# Tuning a minibinder against a clostridial phosphoglycerate mutase

Target, a 2,3-diphosphoglycerate-dependent phosphoglycerate mutase from Clostridia: MQKQTKIILIRHGQSLGNANHTMLGHTDLDLSPLGYLQAETTANYLKNEKIDEIYSSDLIRAYNTAVPHAKIRNLDIKISEKLREARIGEWENLSLEQIFEKWGREVYFIDWHQNFGTFEFPGGESIKGAGERFYNAVLEILTQNLGKTVLITAHAAVIRAFWGIISEISWENIASTLDFPSNASYSIAYFDGEKIIPESYSNDSHLIDIGITKPYTK

Starting binder, 65 residues: VFDDYPYSDFDFDEDYVLKALKNLVKGGYKSSDFSDTDKKILRYFKKKFKNNPEIRDLVEKLLKR

Here is the predicted structure of the unmutated complex.
Amino acid sequence: MQKQTKIILIRHGQSLGNANHTMLGHTDLDLSPLGYLQAETTANYLKNEKIDEIYSSDLIRAYNTAVPHAKIRNLDIKISEKLREARIGEWENLSLEQIFEKWGREVYFIDWHQNFGTFEFPGGESIKGAGERFYNAVLEILTQNLGKTVLITAHAAVIRAFWGIISEISWENIASTLDFPSNASYSIAYFDGEKIIPESYSNDSHLIDIGITKPYTK
Amino acid sequence: VFDDYPYSDFDFDEDYVLKALKNLVKGGYKSSDFSDTDKKILRYFKKKFKNNPEIRDLVEKLLKR
Repeated sequence: MQKQTKIILIRHGQSLGNANHTMLGHTDLDLSPLGYLQAETTANYLKNEKIDEIYSSDLIRAYNTAVPHAKIRNLDIKISEKLREARIGEWENLSLEQIFEKWGREVYFIDWHQNFGTFEFPGGESIKGAGERFYNAVLEILTQNLGKTVLITAHAAVIRAFWGIISEISWENIASTLDFPSNASYSIAYFDGEKIIPESYSNDSHLIDIGITKPYTK
Repeated sequence: VFDDYPYSDFDFDEDYVLKALKNLVKGGYKSSDFSDTDKKILRYFKKKFKNNPEIRDLVEKLLKR
């Protein structure tokens, strides 16, 4: 047990795009005021966890979610573009109404939500491709940090896809097995030098009093 | 609803809140971009850090119509 690497994965707090039901991939929109509160609340809840290294996507909503964790521990935040959300192509910065008008409700509710793991964004990444990119980035971080605890802030689709991979869930079954992680929720896994072993996914009970937020599915 | 009760028990870092407000102002966000919940949180920050005139001024700027 002493040689395991512990991973704490955090989905960024609510962004202004999340609050307005606007799709974000690589659009660099910041946290909402609620998102900042969520990020601070998660950092305070985890303040007694020993964290040796902190990594973040370079997108500002993920970076700003990592900031209170880094400040508590006097650590730097190591940034990686490989930790970004799925590139969502033509859906960037669109409202749900615009997506429904252009592609239809079925593409949004069936292809994107019900068939998440096999979905490919028009002009963007497939979920499989984004998930494998994120998995490989996390694995690289873990092999550089054996025996440590690493905190990583990142994004909804890549964390869900990653969790599907390490839980050995088929791509076609991710949507029926895992929800999207809540804003500012944390997930815990361990790396034993060979495999990444899931422990708990999207822990958000500490956010109940201030507001748990999830992607729009209506 | 977002009166002092749930937030008065949190030890928010003043520098983190100040940086957050500066980022929102720099991003050009205005009152119309914020939900009612967001506006209550902004007013709470102004109240909690009432001795910091920079926080007061930033919150007032973000809530200005």

The site on the target centres on a helix bearing P33, L34, Y36, L37 and E40. Around it lie L16, the L29–S32 loop, a helical stretch from N64 to K71, and D209 and I210. The binder meets this surface with two helices and their neighbouring loops.

All structures here are predicted, and every binding verdict is computed from the modelled interface rather than measured. Each step places mutations in the baseline, the best binder so far.

## Step 1

What does A20L+Y29K do to the starting binder?

Result: Predicted affinity decreases. In helix 1, L20 rests against target Y36 as alanine does. In the following loop, Y29 touches target L16 and L29, whereas lysine reaches only L16. Lost packing or the bulkier L20 could be responsible. The starting design remains the baseline.

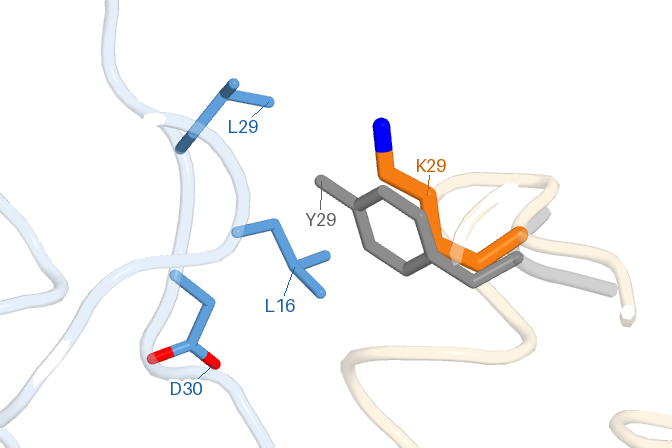
Y29K beside target L16, L29 and D30, with the old side chain gray, the new one orange and target residues blue. Dashes in these pictures mark polar contacts in a single prediction; the text goes by what most predictions agree on, which may be fewer bonds.

## Step 2

How does D13I+Y29F+I41M fare?

Result: It is expected to be a far weaker binder and is dropped. No reliable pose emerges. In the baseline, loop residue D13 forms a salt bridge with target K71, which isoleucine cannot make, and I41 in helix 2 covers target P33, L34 and L37. The three mutations cannot be judged separately.

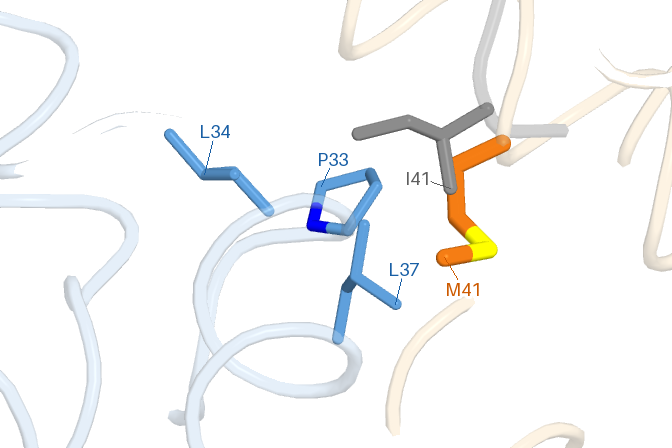
I41M with target P33, L34 and L37.

## Step 3

What is the effect of F10H+T37Q, in the opening loop and helix 2?

Result: Predicted affinity increases, and this becomes the baseline. H10 keeps phenylalanine's contact with target I210. Q37 grazes target L34 and I210, where threonine has no lasting contact.

Elsewhere, binder N23 gains a hydrogen bond to target Y36, and binder Y29 gains one to the target D30 backbone. Binder Y16 leaves target V67 and moves its backbone-directed hydrogen bond from target N64 to Y36. The benefit may come from this wider settling.

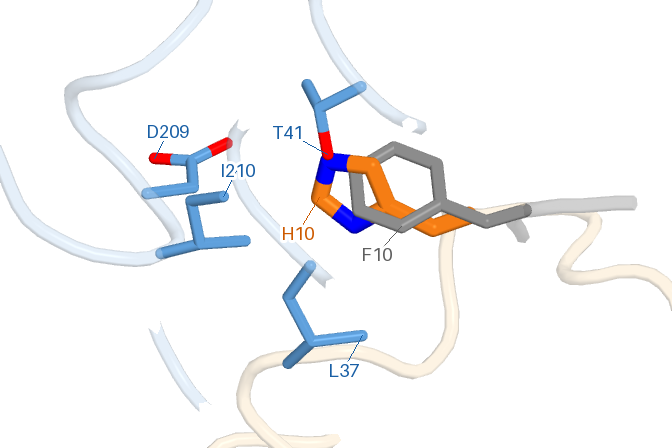
F10H near target L37, T41, D209 and I210.

## Step 4

What follows from K19T+L24M+Y29F?

Result: The predicted effect is negative, so the baseline stays. Binder position 19 makes no steady contact either way, and M24 in helix 1 touches target P33 and Y36 as leucine does. F29 lacks the hydroxyl and loses the bond to target D30, while binder F45 slips off target L37. No single cause is isolated.

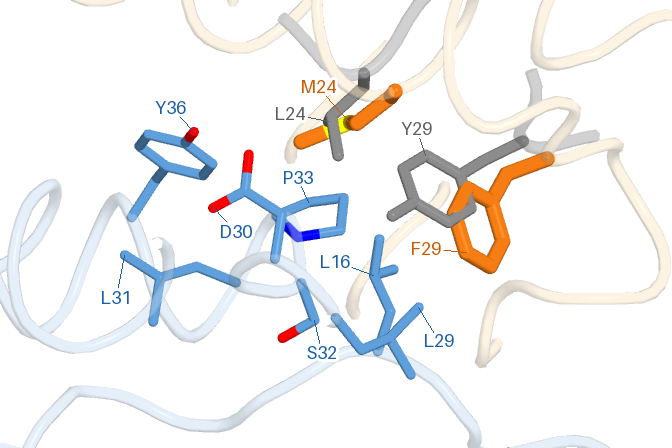
L24M and Y29F near target L16, L29, D30, P33 and Y36.

## Step 5

How does L24M+Y29K+S35N compare with the baseline?

Result: It is predicted to be harmful and is discarded. K29 retains target L16 but loses L29 and D30, and N35, in a binder loop, only brushes target A19. M24 again keeps leucine's partners, though its flexible chain may fit them less snugly.

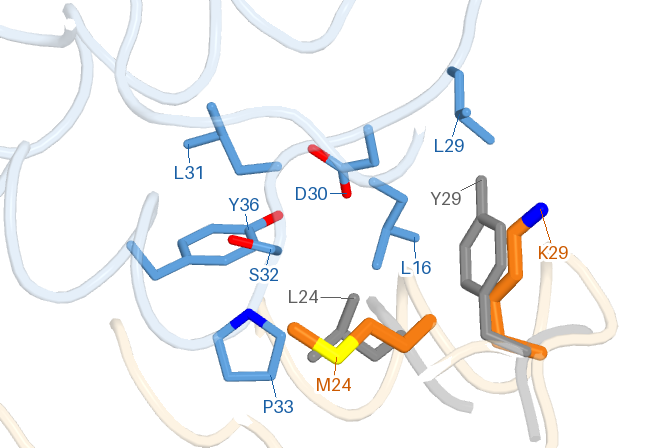
L24M and Y29K beside target L16, L29, D30, P33 and Y36.

## Step 6

What happens with F12Y+K19M+F45L?

Result: This is expected to be a stronger binder, and it becomes the baseline. In the opening loop, Y12 keeps target L37 and adds E40, a polar neighbour suited to a hydroxyl-bearing ring. In helix 1, nonpolar M19 reaches target V67, which lysine does not. These gains plausibly outweigh the loss of target L37 contacts at binder positions 45 and 7.

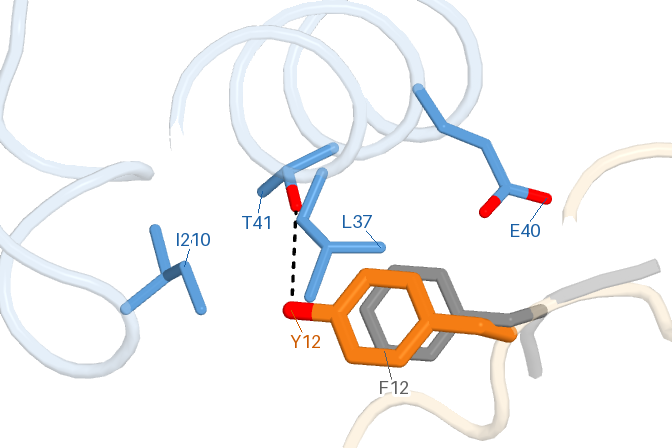
F12Y among target L37, E40, T41 and I210.

## Step 7

What does N23R+D38L, one mutation in each helix, do?

Result: Predicted affinity decreases sharply, and the pair is rejected. The binder has no dependable placement. In the baseline, N23 hydrogen-bonds to target Y36, and D38 touches target P33 while bonding to the L34 backbone. Aspartate suits exposed backbone NH groups near the start of a helix, and leucine cannot accept such a bond.

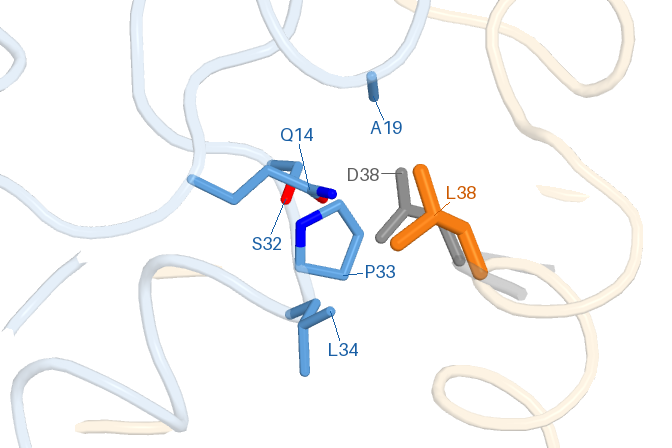
D38L near target S32, P33 and L34.

## Step 8

How does the binder respond to N23P+L24R+L42R?

Result: The predicted effect is strongly negative, with no trustworthy pose, so the baseline holds. Proline removes the side chain that bonds to target Y36 and may distort helix 1. Binder L24 and L42, the latter in helix 2, both lie against target P33 in the baseline, and that nonpolar ring probably makes a poor partner for two arginines.

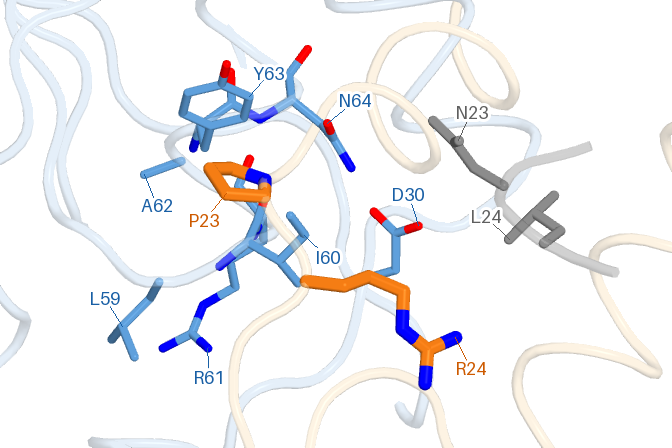
L24R and N23P laid onto the earlier design's pose, with target D30 and L59 to N64.

## Step 9

What comes of L24Q+D38S?

Result: A weaker binder is expected, and neither mutation is kept. Q24 stays on target Y36 and bonds to the target L31 backbone, but gives up P33. The shorter S38 still touches target P33 but loses the bond to L34. The new hydrogen bond apparently does not repay these losses.

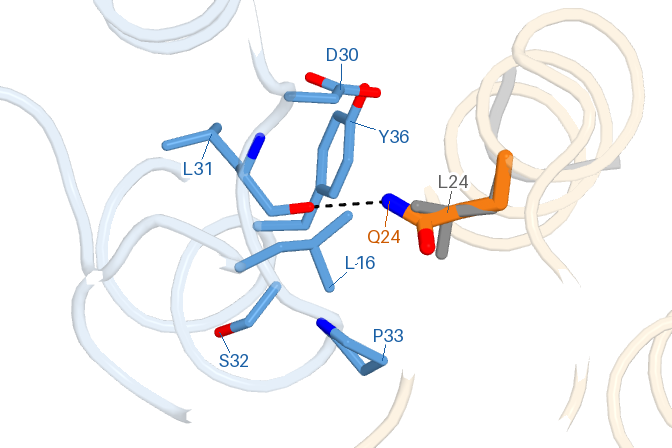
L24Q with target L31, P33 and Y36.

## Step 10

What is the outcome of Y29K+D38S+L42F?

Result: Predicted affinity drops steeply, and the baseline is retained. The binder shifts: K29 now meets target N44, S38 bonds to target E40, and F42 lies on target L37. Binder Y16 and N23 both lose their hydrogen bonds to target Y36. Changing two neighbours of target P33 together may remove what fixes the binder's position.

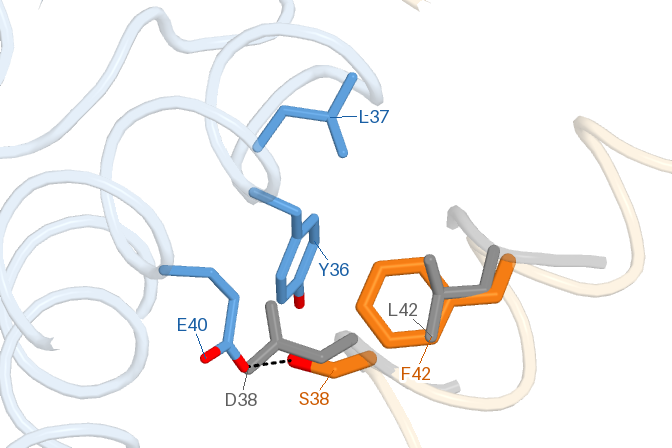
D38S and L42F near target Y36, L37 and E40, with the old binder laid onto the new pose.

## Step 11

How does Y29Q+K48R+F49W perform?

Result: It is predicted to be harmless but no real gain, so the baseline stays. Binder positions 48 and 49, where helix 2 ends, have no steady target contact before or after. Q29 keeps target L16 and loses D30, suggesting that this hydrogen bond is dispensable. Binder D15 gains a salt bridge to target K71, which may compensate.

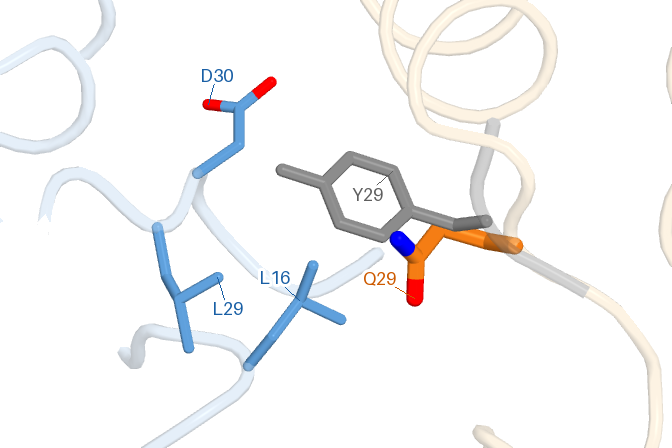
Y29Q beside target L16, L29 and D30.

## Step 12

What about Y29K+D38L?

Result: The pair is predicted to be very harmful and is set aside. No pose can be assigned with confidence. Both variants containing D38L behave this way, whereas Y29K yields a pose in other combinations. Suspicion therefore falls on losing the aspartate that bonds to the target L34 backbone, although D38L is not tested alone.

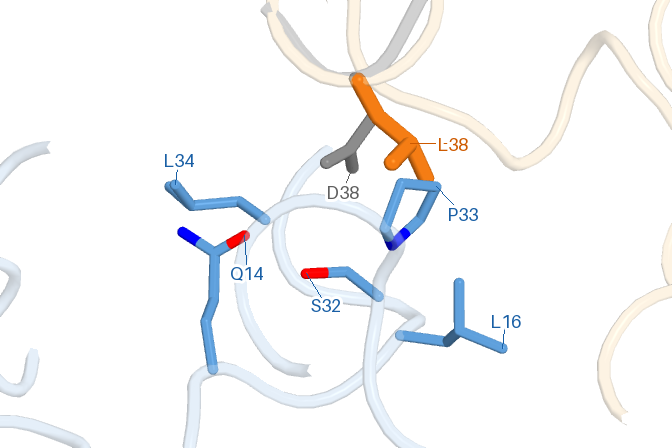
D38L laid onto the earlier design's pose, near target S32, P33 and L34.

## Step 13

Where does Y29E+L42G leave the binder?

Result: It is expected to bind much more weakly and is not adopted. E29 keeps target L16 but loses D30, whose negative charge may repel it. G42 has no side chain to cover target P33, and glycine may also loosen helix 2. Since Q29 loses the same contact at little apparent cost, the charge or the glycine seems the likelier cause.

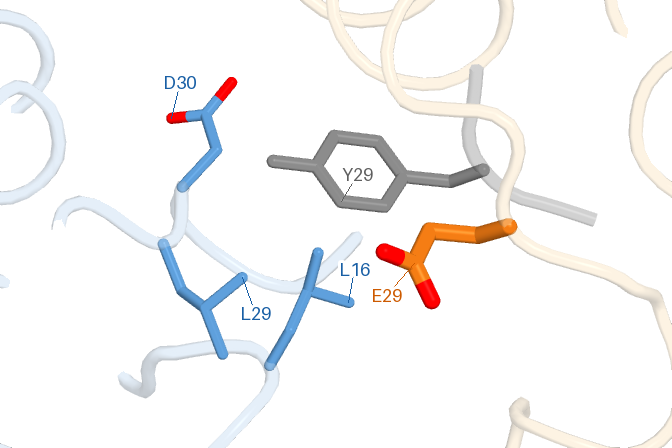
Y29E near target L16, L29 and D30.

## Step 14

What does the all-hydrophobic set M19I+L24F+L42M do?

Result: Predicted affinity decreases, leaving the baseline in place. The shorter, branched I19 loses target V67. F24 adds target L16 to P33 and Y36, and M42 stays on P33, but binder D38 loses its bond to the target L34 backbone. Side-chain shape seems to matter here as well as hydrophobicity.

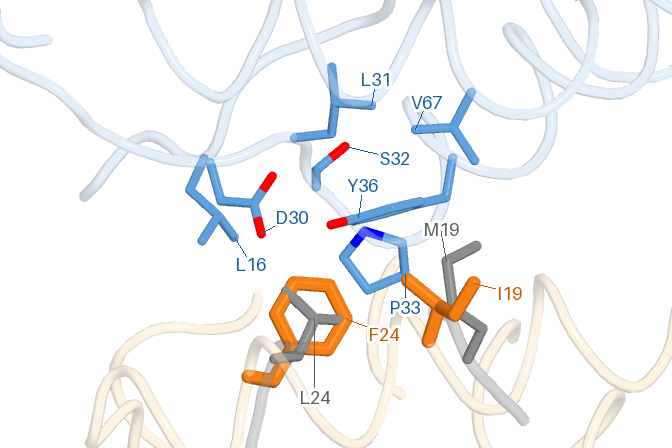
L24F and M19I with target L16, P33, Y36 and V67.

## Step 15

What changes with D15E+Y29H?

Result: The predicted effect is roughly neutral, and the baseline is kept. In helix 1, D15 only skims target K71, while the longer glutamate forms a salt bridge with it. H29 holds target L16 but loses D30. The two changes may cancel, or both may be minor.

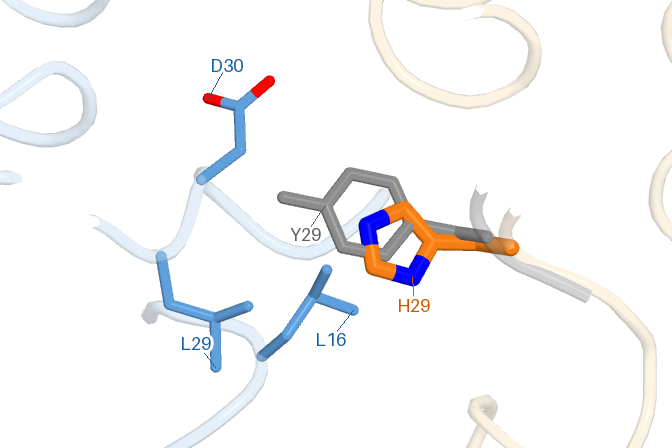
Y29H with target L16, L29 and D30.

## Step 16

How does S8F+D15Y turn out?

Result: Predicted affinity is about unchanged, so neither mutation is carried forward. In the opening loop, F8 reaches target D209 and I210, where serine has no steady contact. Y15 rests against target K71, and binder Y16 loses its bond to the target Y36 backbone. Extra aromatic contact at these edges appears to bring little net benefit.

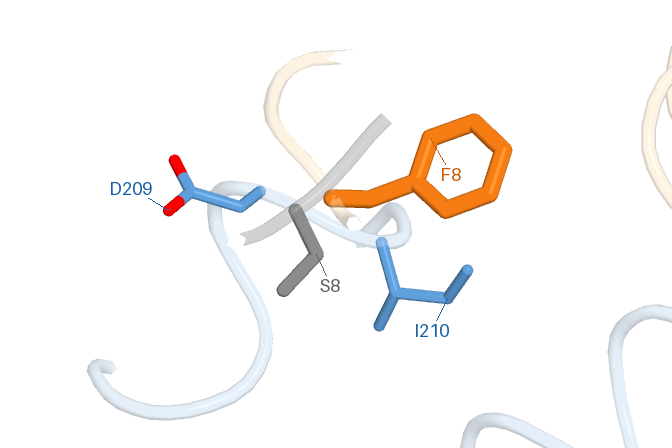
S8F beside target D209 and I210.

## Step 17

What is the effect of Y12H+Y16V+L24S?

Result: A far weaker binder is expected, with no credible pose, and the baseline stands. All three side chains shrink. Baseline Y16, in helix 1, spans target Y36, E40 and P68, a reach valine cannot match. Binder Y12 covers target L37 and E40, and L24 covers P33 and Y36. Too much packing is probably lost at once.

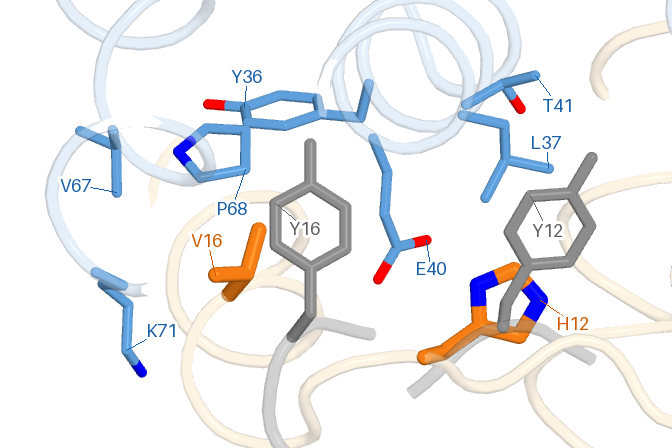
Y16V and Y12H among target Y36, L37, E40, V67 and P68.

## Step 18

What does D9K+D11N do in the opening loop?

Result: The pair is predicted to be helpful and becomes the baseline. Binder position 9 has no steady contact either way, and N11 only grazes target E40 and N44. Nearby, binder P6 gains target D209 and I210, and Y7 regains target L37, although binder Y16 loses its bond to the Y36 backbone.

The mutated residues' own contacts explain little. Removing negative charge may ease the loop's approach to acidic target E40 and D209.

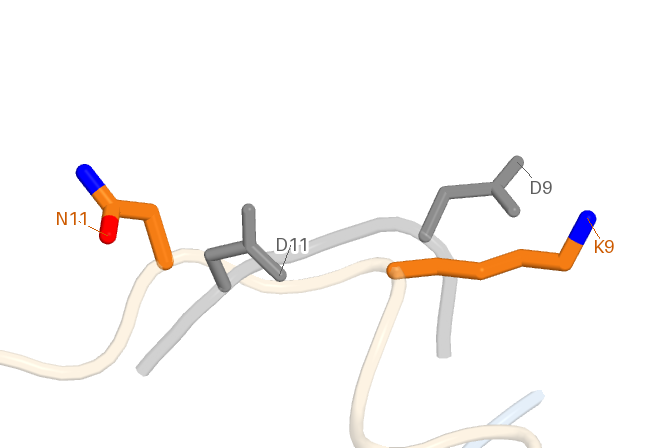
D11N and D9K, with no target residue close enough to be drawn.

## The best design

The overall best sequence is: VFDDYPYSKHNYDEDYVLMALKNLVKGGYKSSDFSDQDKKILRYLKKKFKNNPEIRDLVEKLLKR

It combines F10H+T37Q, F12Y+K19M+F45L and D9K+D11N. Its modelled interface is confident, and its predicted affinity is far above that of the starting binder. In this model, binder H10 hydrogen-bonds to target D209, Y12 to target T41, and Q37 to the target I210 backbone.

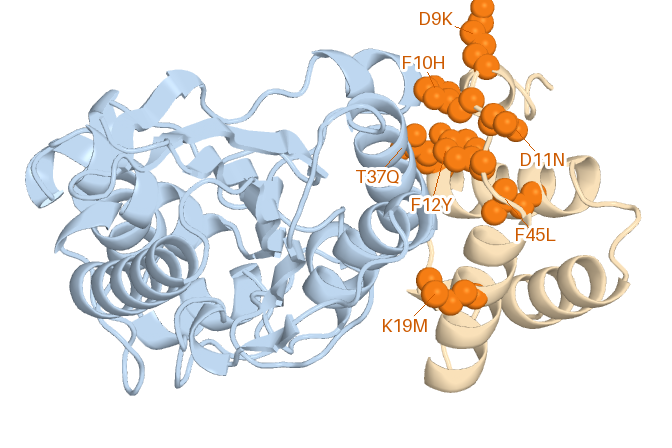
The whole final complex, with the target pale blue, the binder pale orange and side chains that differ from the start as orange spheres.

## What this target wants from a binder

The predictions favor close nonpolar packing around target P33, supplied by binder L24, F34, I41 and L42, with a short hydrogen-bond acceptor, D38, at the target L34 backbone. Along target Y36, E40 and V67, they favor a large aromatic at binder position 16, a small amide at 23 and a long nonpolar chain at 19. Toward target T41, D209 and I210, they favor a less acidic binder loop with hydrogen-bonding rings at 10 and 12, alongside glutamine at 37 in helix 2.

Binder positions 8, 15, 48 and 49 look tolerant. Position 29 accepts glutamine or histidine, though every variant with a charged residue or phenylalanine there is predicted to be weaker.

The predictions argue against replacing binder N23, L24, D38 or L42, even with similar hydrophobic residues at the leucines, and against shrinking Y16. Because the mutations are always tested in groups, these preferences remain inferences.